The target is a VOC domain-containing protein from the Terrabacteria group. Its binding site spans helices, strands and connecting loops, mixing charged side chains, exposed backbone and nonpolar patches.

Target sequence: MRGLIVNENKVKDVRANVRDLEKAVKWYEEVLGYTVAASWPPEQPNYVHFEHEGGAMFGLMEHENYPSPGRFNFYVDDVDTLWQKFKGKADIVEELFSTPYGSRKFTILDIDGNELGFVQDDL

The binder is an antibody Fv, with this starting sequence: VH: EVQLVESGAEVKKPGSSVKVSCKASGGTFRVAYYSWVRQAPGQGLEWMGRILPLKGLTRYAQKFQGRVTITADESTSTAYMELSSLRSEDTAVYYCARGDSGTLPGAMEYWGQGTTVTVSS VL: QSALTQPASVSGSLGQSVTISCTGTSSFDLSNRYVSWYQQHPGKAPNLMIYDTTRASGVSNRFSGSKSGNTASLTISGLQAEDEADYYCSSKDDSSRLVFGGGTKLTVL

Co-folded model of the target and the binder:
């Protein structure tokens, strides 16, 4: 049994740095189908986060140091369907493939070069 | 304003290599896509490949895989295309083109003036 | 052979409209891909006209792009003499490699 020592710290949010918040939000809405849940500050936002169904919030920060290093991986229910939706519209880092440890995934770049991975576990 | 200035015309012998440069000014070099597109006399446009300097991420057309190398130097804001094992059918105008990282990774909004490469014996 | 098929030539009279088509293949289906359009005058570099359905900066509203199924179309209304040029469509494959159509020579009569 994997005895979990409860980690009281939970990841609240992660942020992808973008060049131009308005253009990036439009890209996420149009290409990924994301919906803005909140923005800050109200009059001239430099931050948004998107609606989500659990886990950490994913957001965008307008920042001179774009993109963020690393990769933002998302669990998805049907990675093959998302691949068909995204493969013709987004810049591709890794095409859809099956890993030796039982997942399927692909990786794209957002408008500003942030790596976005989409992973379906437990096939 | 973004501007792309390519290196000068080249005359090459078959079997040699050519390296064309594309100096960018304006905009943010490392996040933009730099493509190389060639056009033989009287022919259409032919995409050869591109680089995203930020990631060093390259993509090459299958036709040129193994003969083309595209690189970028962020310190000079310059992209390069090297084509090896030249043949007479490689005689063409070679354009560099920049696509902003905007909404389409393939859209080429800015173009260099073109570099004529002539391959003859 | 390009994966994108364009007519070799089209013609239209001054003031009329013309449509240039760009059709993918079964293995390169345009229905879920962005298509871009370029204009090229003799001796000059290509110029981006349309990105999907959006006109590039400075491009006249006489130019419009559309797509139905596996066919994209560039429509030029109110034809002018300066519209006489070569026109290329472009799209990308699943590995982010670009493809150009073979090009269409537009003649303004």
């Amino acid at each position: 049994m994997r005895g979990l020592i409860v980690n009281e710290n939970k990841v609240k949010d992660v942020r992808a740095n973008v060049r131009d918040l308005e253009k990036a939000v439009k890209w996420y809405e149009e290409v990924l189908g994301y919906t803005v849940a909140a923005s800050w500050p109200p009059e001239q936002p430099n931050y948004v986060h998107f609606e989500h169904e659990g886990g950490a919030m994913f957001g965008l920060m307008e920042h001179e140091n774009y993109p963020s290093p690393g990769r933002f991986n998302f669990y998805v229910d049907d990675v093959d369907t998302l691949w068909q939706k995204f493969k013709g519209k987004a810049d591709i880092v890794e095409e859809l493939f099956s890993t030796p440890y039982g997942s399927r995934k692909f990786t794209i770049l957002d408008i500003d070069g942030n790596e976005l991975g989409f992973v379906q576990d437990d096939l | 304003e973004v501007q792309l200035v390519e290196s000068g015309a080249e005359v090459k012998k078959p079997g040699s290599s050519v390296k064309v440069s594309c100096k960018a000014s304006g905009g943010t070099f490392r996040v933009a896509y730099y493509s190389w597109v060639r056009q033989a006399p009287g022919q259409g446009l032919e995409w050869m490949g591109r680089i995203l300097p930020l990631k060093g991420l390259t993509r090459y057309a299958q036709k040129f895989q193994g003969r083309v190398t595209i690189t970028a130097d962020e310190s000079t804001s310059t992209a390069y295309m090297e084509l090896s094992s030249l043949r007479s059918e490689d005689t063409a105008v070679y354009y560099c083109a920049r696509g902003d990282s905007g909404t389409l990774p393939g859209a080429m909004e800015y173009w260099g003036q073109g570099t004529t490469v002539t391959v003859s014996s | 052979q390009s994966a994108l098929t364009q007519p070799a030539s089209v013609s239209g009279s001054l003031g009329q409209s013309v449509t240039i088509s760009c059709t993918g293949t079964s293995s390169f289906d345009l229905s879920n891909r962005y298509v871009s359009w370029y204009q090229q005058h003799p001796g000059k570099a290509p110029n981006l006209m349309i990105y999907d359905t959006t006109r590039a900066s400075g491009v006249s509203n006489r130019f419009s792009g559309s797509k139905s199924g596996n066919t994209a179309s560039l429509t030029i209304s109110g034809l002018q003499a300066e519209d006489e040029a070569d026109y290329y469509c472009s799209s990308k494959d699943d590995s982010s490699r670009l493809v150009f159509g073979g090009g269409t020579k537009l003649t303004v009569l």

All structures and binding effects here are computed rather than measured, and may be mistaken. The prefixes H: and L: mark the binder's heavy and light chains, each numbered sequentially, while target residues have no prefix. Each trial is compared with the baseline, the best design up to that point.

## Trial 1: H:L54I/H:S101L

H:L54 rests against P67, and H:S101, in CDR-H3, hydrogen-bonds to the I111 backbone. With isoleucine and leucine in their places, the design ranks higher and becomes the baseline. H:I54 keeps the P67 contact, while H:L101 lies against D91, L109, I111 and D112. The added packing may outweigh the loss of salt bridges to D91 and R19, though neither edit is tested alone.

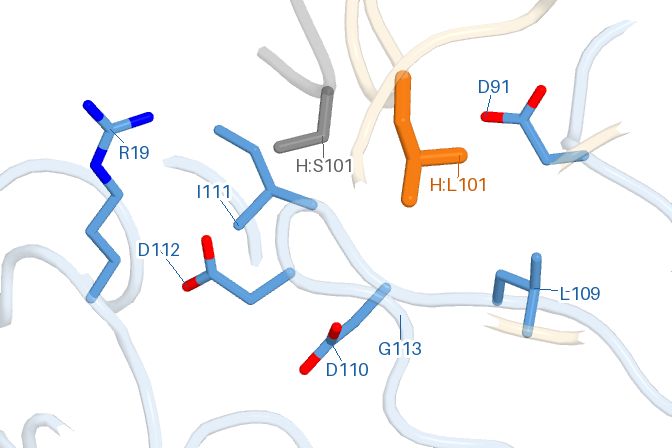
H:S101L near R19, D91 and L109 to G113, with the old side chain gray, the new one orange and target residues blue. These views use one predicted model apiece and draw its polar contacts as dashes; only those that persist from model to model count as bonds in the text.

## Trial 2: L:N32W/L:Y34W

Tryptophans replace two CDR-L1 residues: L:N32, which hydrogen-bonds to K89 and the Q84 backbone, and L:Y34, which leans on K89. The result is a poorer predicted binder. L:W32 meets K87 and G88, and L:W34 stays against K89, but ring contacts may not compensate for the asparagine's hydrogen bonds.

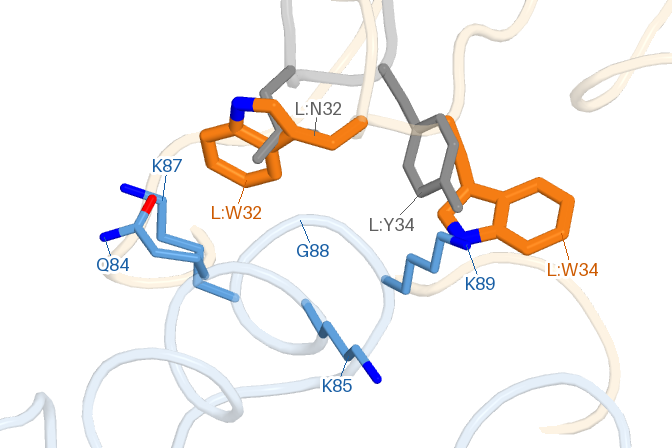
L:N32W/L:Y34W with Q84, K85, K87, G88 and K89.

## Trial 3: L:N32R

The same asparagine, bonded to Q84 and K89, now becomes arginine. This variant ranks lower. L:R32 only grazes K89 and makes neither bond, suggesting that a short neutral amide suits this lysine-rich stretch better than a long cation.

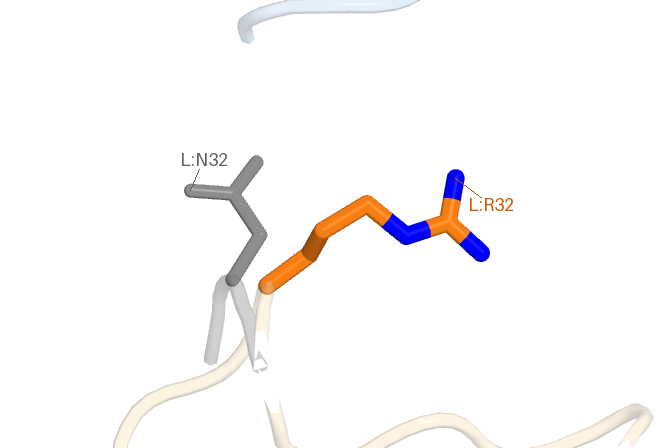
L:N32R, with the old binder superimposed on the new pose.

## Trial 4: H:L101I/H:T103N

H:L101 touches D91, L109, I111 and D112, whereas H:T103 has no consistent partner. Changing them to isoleucine and asparagine is predicted to be tolerated, without displacing the baseline. H:I101 retains only the D112 contact, and H:N103 remains free. Salt bridges to D91 and R19 return elsewhere, perhaps offsetting the reduced packing.

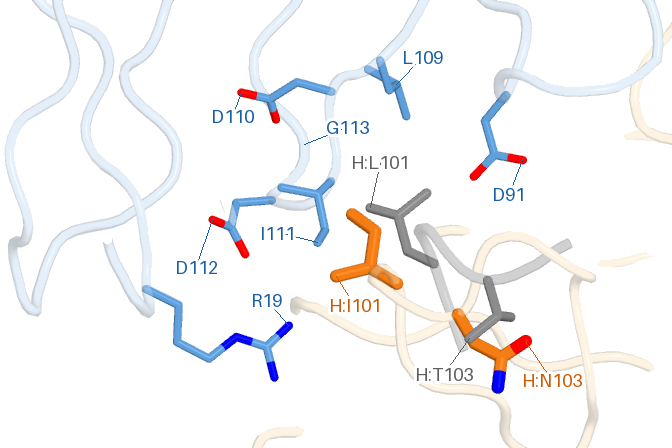
H:L101I/H:T103N with R19, D91 and L109 to G113.

## Trial 5: H:L52Q

Glutamine replaces a CDR-H2 leucine that just brushes L109. The variant is expected to be a weaker binder. H:Q52 finds no lasting contact, and H:L101 loses its contact with I111. Leucine may help support the nonpolar patch, although polar contacts gained elsewhere leave the explanation uncertain.

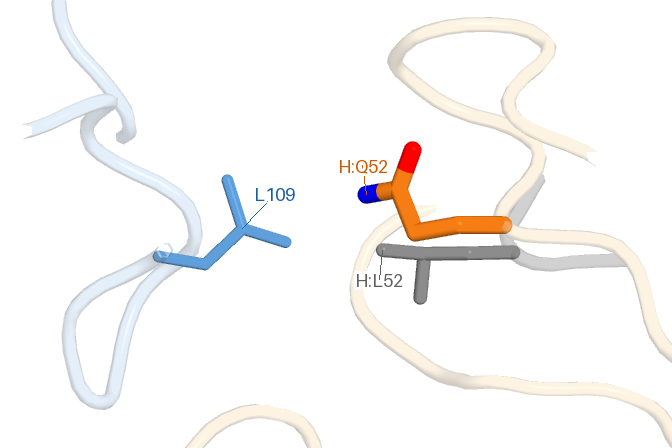
H:L52Q beside L109.

## Trial 6: H:T28D/H:T103S

H:T28, in CDR-H1, hydrogen-bonds to R19 and becomes aspartate, while the unengaged H:T103 becomes serine. The pair is predicted to be advantageous and is carried forward. H:D28 hydrogen-bonds to Y66, and H:S103 still lacks a firm partner. Elsewhere, the heavy chain gains packing against the target's R19, V31 and L109, so the benefit may lie in the overall fit. Neither edit can be credited separately.

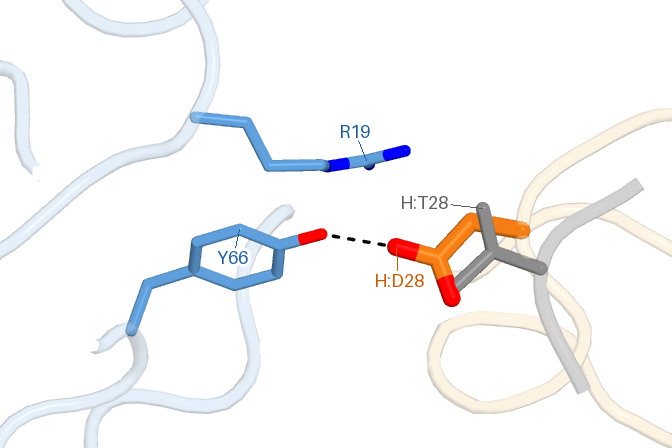
H:T28D with R19 and Y66.

## Trial 7: H:V31K

Lysine replaces a CDR-H1 valine that sits against R19 and Y66. The design ranks far higher and becomes the baseline. H:K31 still lies along Y66 and adds hydrogen bonds to the backbone of E64 and Y66. Its length probably lets the hydrocarbon portion cover the tyrosine while the amino group reaches the loop's carbonyls. Elsewhere, the H:D28 bond to Y66 disappears, but H:R50 regains its salt bridge with D91, H:K55 bonds to G113, and the H:L101 backbone bonds to R19.

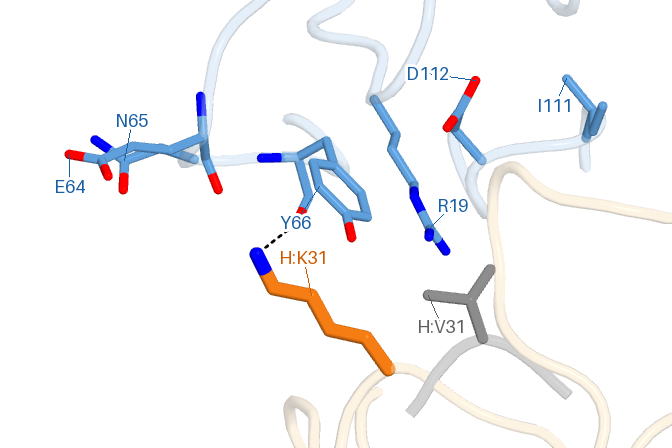
H:V31K with R19, E64, N65 and Y66.

## Trial 8: H:G102R

H:G102, in CDR-H3, makes a backbone-to-backbone hydrogen bond with I111. Arginine here is predicted to be severely damaging. It contacts R19 and I111 and forms a salt bridge with D112, but brings positive charge close to R19 and K23. The backbone bonds of both H:G102 and H:L101 are lost, suggesting that a side chain disrupts the loop's close approach.

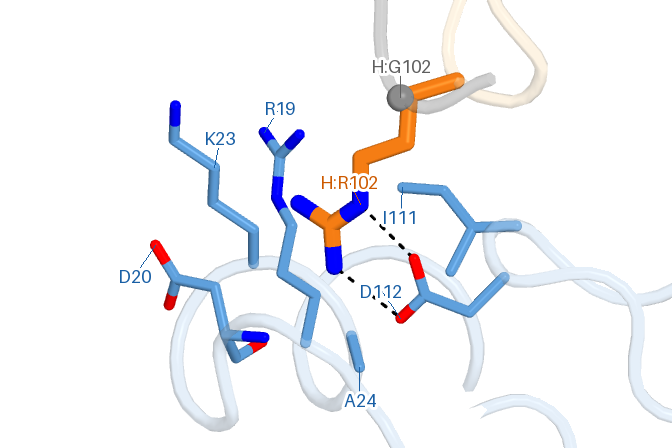
H:G102R with R19, K23, I111 and D112, the old binder superimposed on the new pose.

## Trial 9: H:P105R/L:Y34P

H:P105 rests on I111, and L:Y34 touches the target's V31 and K89. Substituting arginine and proline, respectively, gives a poorer predicted binder. H:R105 keeps I111, reaches W27 and forms a salt bridge with E30, but L:P34 only skims G88. L:N32 also loses its bonds to Q84 and K85, so disruption of CDR-L1 may outweigh the new contacts.

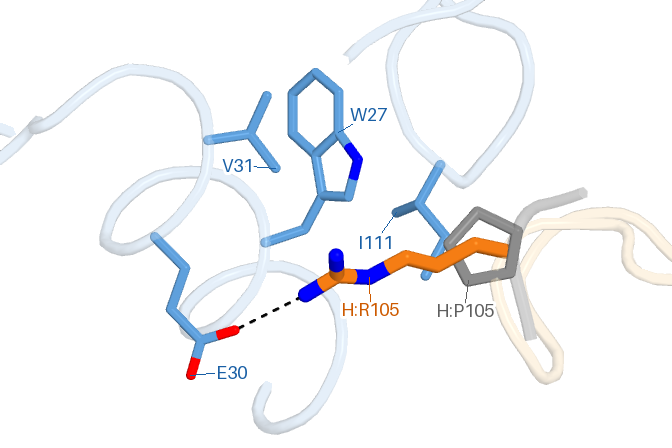
H:P105R with the target's W27, E30, V31 and I111.

## Trial 10: H:K31F/H:P105M

Phenylalanine replaces the lysine bonded to E64 and Y66, and methionine replaces the proline against I111. This design is expected to be a much weaker binder. H:F31 contacts R19, Y66 and P67, but its ring cannot supply lysine's hydrogen bonds. H:M105 has no stable partner, and the H:G102 bond to I111 is lost. Either edit could be responsible.

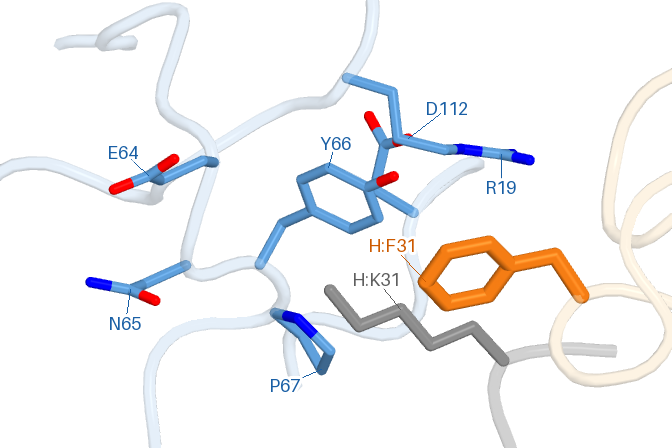
H:K31F with R19, E64, Y66 and P67.

## Trial 11: H:R59L

H:R59, in CDR-H2, hydrogen-bonds to the I92 backbone. With leucine there, the design ranks about the same, and the baseline stands. H:L59 makes no persistent contact, which suggests that the arginine's bond contributes little overall.

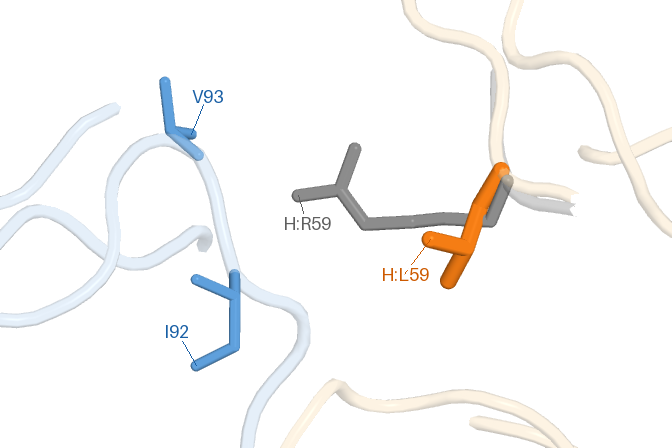
H:R59L with I92 and V93.

## Trial 12: H:G102W

The glycine paired with the I111 backbone now becomes tryptophan. The variant ranks far lower. H:W102 lies against R19, but the backbone bonds to I111 and R19 vanish again, as does the H:P105 contact with I111. Because tryptophan is uncharged, bulk or backbone geometry seems a better common explanation at this position than charge repulsion.

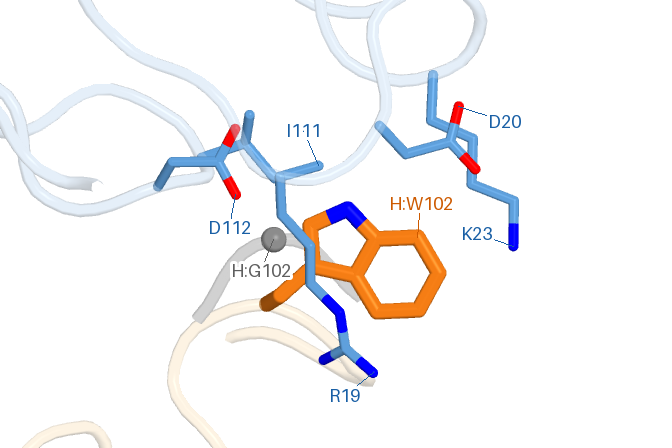
H:G102W with R19, K23, I111 and D112.

## Trial 13: H:L57I

H:L57, in CDR-H2, makes glancing contact with I92, V93 and L109. Isoleucine is predicted to be tolerated, with no clear gain, and is not retained. It settles against V93, while L:N32 loses its bond to Q84. This loosely engaged position appears to accept either isomer.

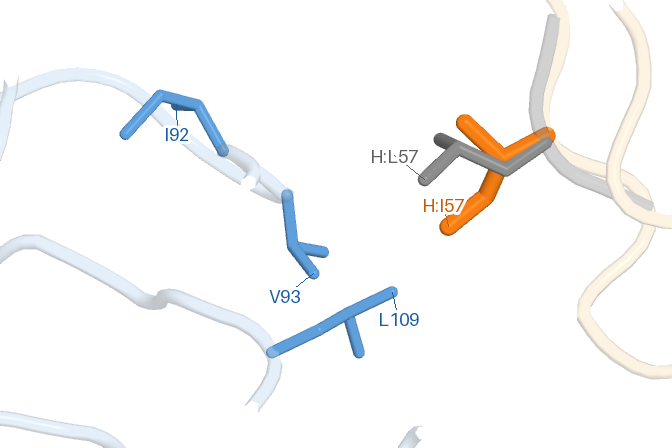
H:L57I with I92, V93 and L109.

## Trial 14: H:K55H/H:L101N

H:K55 forms a salt bridge with E115 and bonds to the G113 backbone. H:L101 touches D112 and G113 and bonds through its backbone to R19. Changing them to histidine and asparagine gives a far poorer predicted binder. H:H55 keeps the G113 bond and contacts L109 and E115 without a salt bridge, while H:N101 makes only marginal contacts. Lost charge pairing and lost nonpolar packing could both contribute.

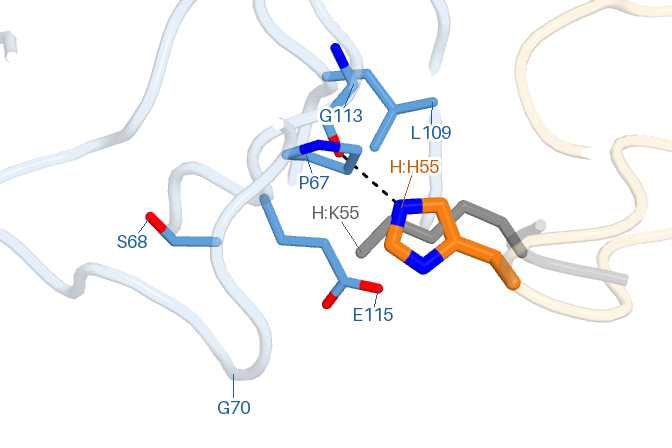
H:K55H with L109, G113 and E115.

## Trial 15: H:K55Y/L:K92N

Tyrosine replaces the lysine paired with E115, and asparagine replaces a CDR-L3 lysine bonded to the backbone of K89 and A90. The combination is predicted to be damaging. H:Y55 meets L109 and preserves the G113 bond, but the salt bridge is again absent. L:N92 merely brushes G88 and is probably too short to reach the lysine's partners.

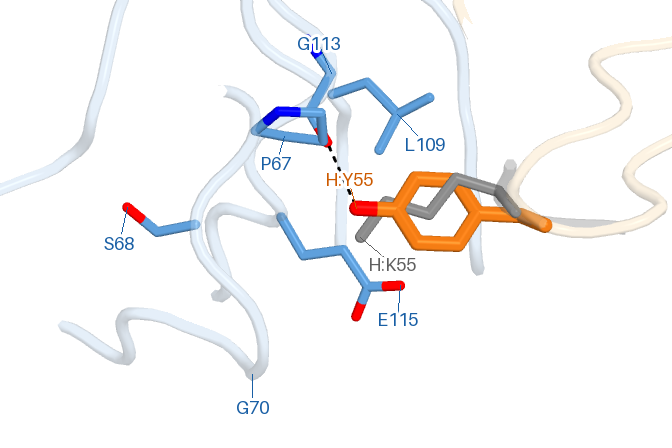
H:K55Y with L109, G113 and E115.

## Trial 16: H:S103M/L:Y34Q

H:S103 lies at the fringe of R19, K23 and I111, while L:Y34 contacts the target's V31 and K89. With methionine and glutamine in their places, the design ranks lower. H:M103 gains packing against R19 and K23, but L:Q34 disengages, and L:N32 loses its bonds to Q84 and K85. As in trial 9, removing the ring may unsettle CDR-L1.

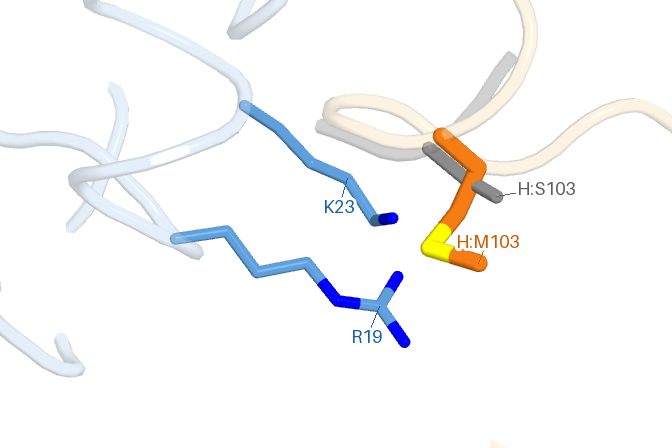
H:S103M with R19 and K23.

## Trial 17: H:G102M/L:R33D

Methionine replaces the glycine bonded to I111, and aspartate replaces an arginine resting on G88. The variant is expected to be a much weaker binder. H:M102 contacts R19, K23 and I111, while L:D33 scarcely reaches G88. The same CDR-H3 backbone bonds are lost as in trials 8 and 12, pointing to the glycine edit, though the charge reversal may add to the cost.

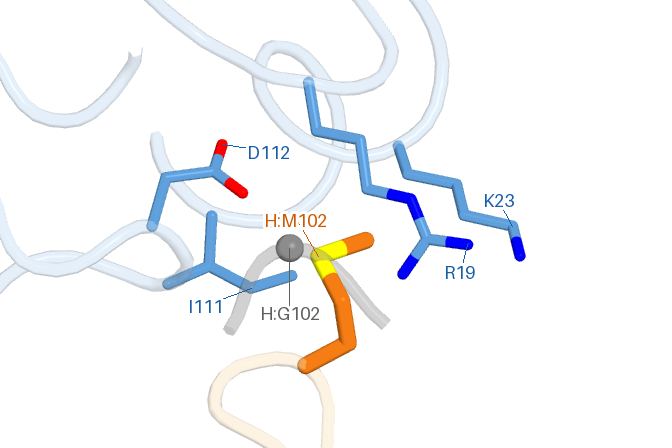
H:G102M with R19, K23, I111 and D112.

## What the target wants from a binder

The best design comes from trial 7. It carries H:T28D/H:V31K/H:L54I/H:S101L/H:T103S and ranks far above the start, with a confidently predicted interface.

Final sequence: VH: EVQLVESGAEVKKPGSSVKVSCKASGGDFRKAYYSWVRQAPGQGLEWMGRILPIKGLTRYAQKFQGRVTITADESTSTAYMELSSLRSEDTAVYYCARGDLGSLPGAMEYWGQGTTVTVSS VL: QSALTQPASVSGSLGQSVTISCTGTSSFDLSNRYVSWYQQHPGKAPNLMIYDTTRASGVSNRFSGSKSGNTASLTISGLQAEDEADYYCSSKDDSSRLVFGGGTKLTVL

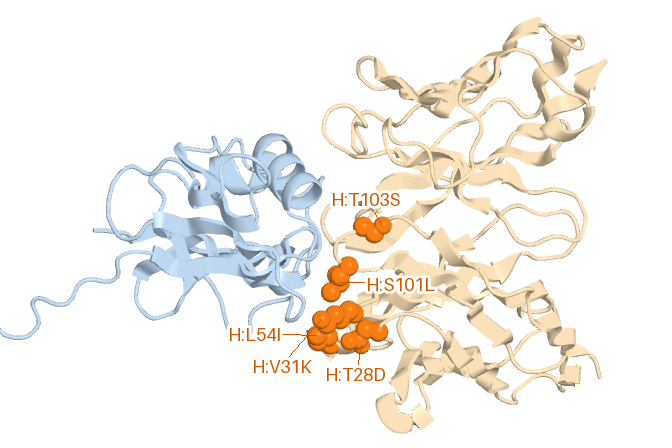
The final complex, with the target pale blue, the binder pale orange and side chains that differ from the start as orange spheres.

The predictions favor a binder that hydrogen-bonds to the target's exposed backbone. The clearest preferences are lysine at H:31, reaching E64 and Y66, and glycine at H:102, lying close against I111. Single edits also support a small amide at L:32, beside Q84 and K85, and a nonpolar leucine at H:52, near L109.

Paired edits suggest, less firmly, a branched nonpolar residue at H:101, lysine at H:55 for E115, lysine at L:92 for the K89 and A90 backbone, proline at H:105 and tyrosine at L:34. The salt bridges from H:R50 to D91 and from L:D94 to K87 belong to the modelled interface, but neither residue is varied. H:57 tolerates isoleucine, and H:59 tolerates leucine.

The predictions disfavor large side chains at H:102, edits that loosen CDR-L1, and changes that trade the central backbone hydrogen bonds for extra packing or a new salt bridge.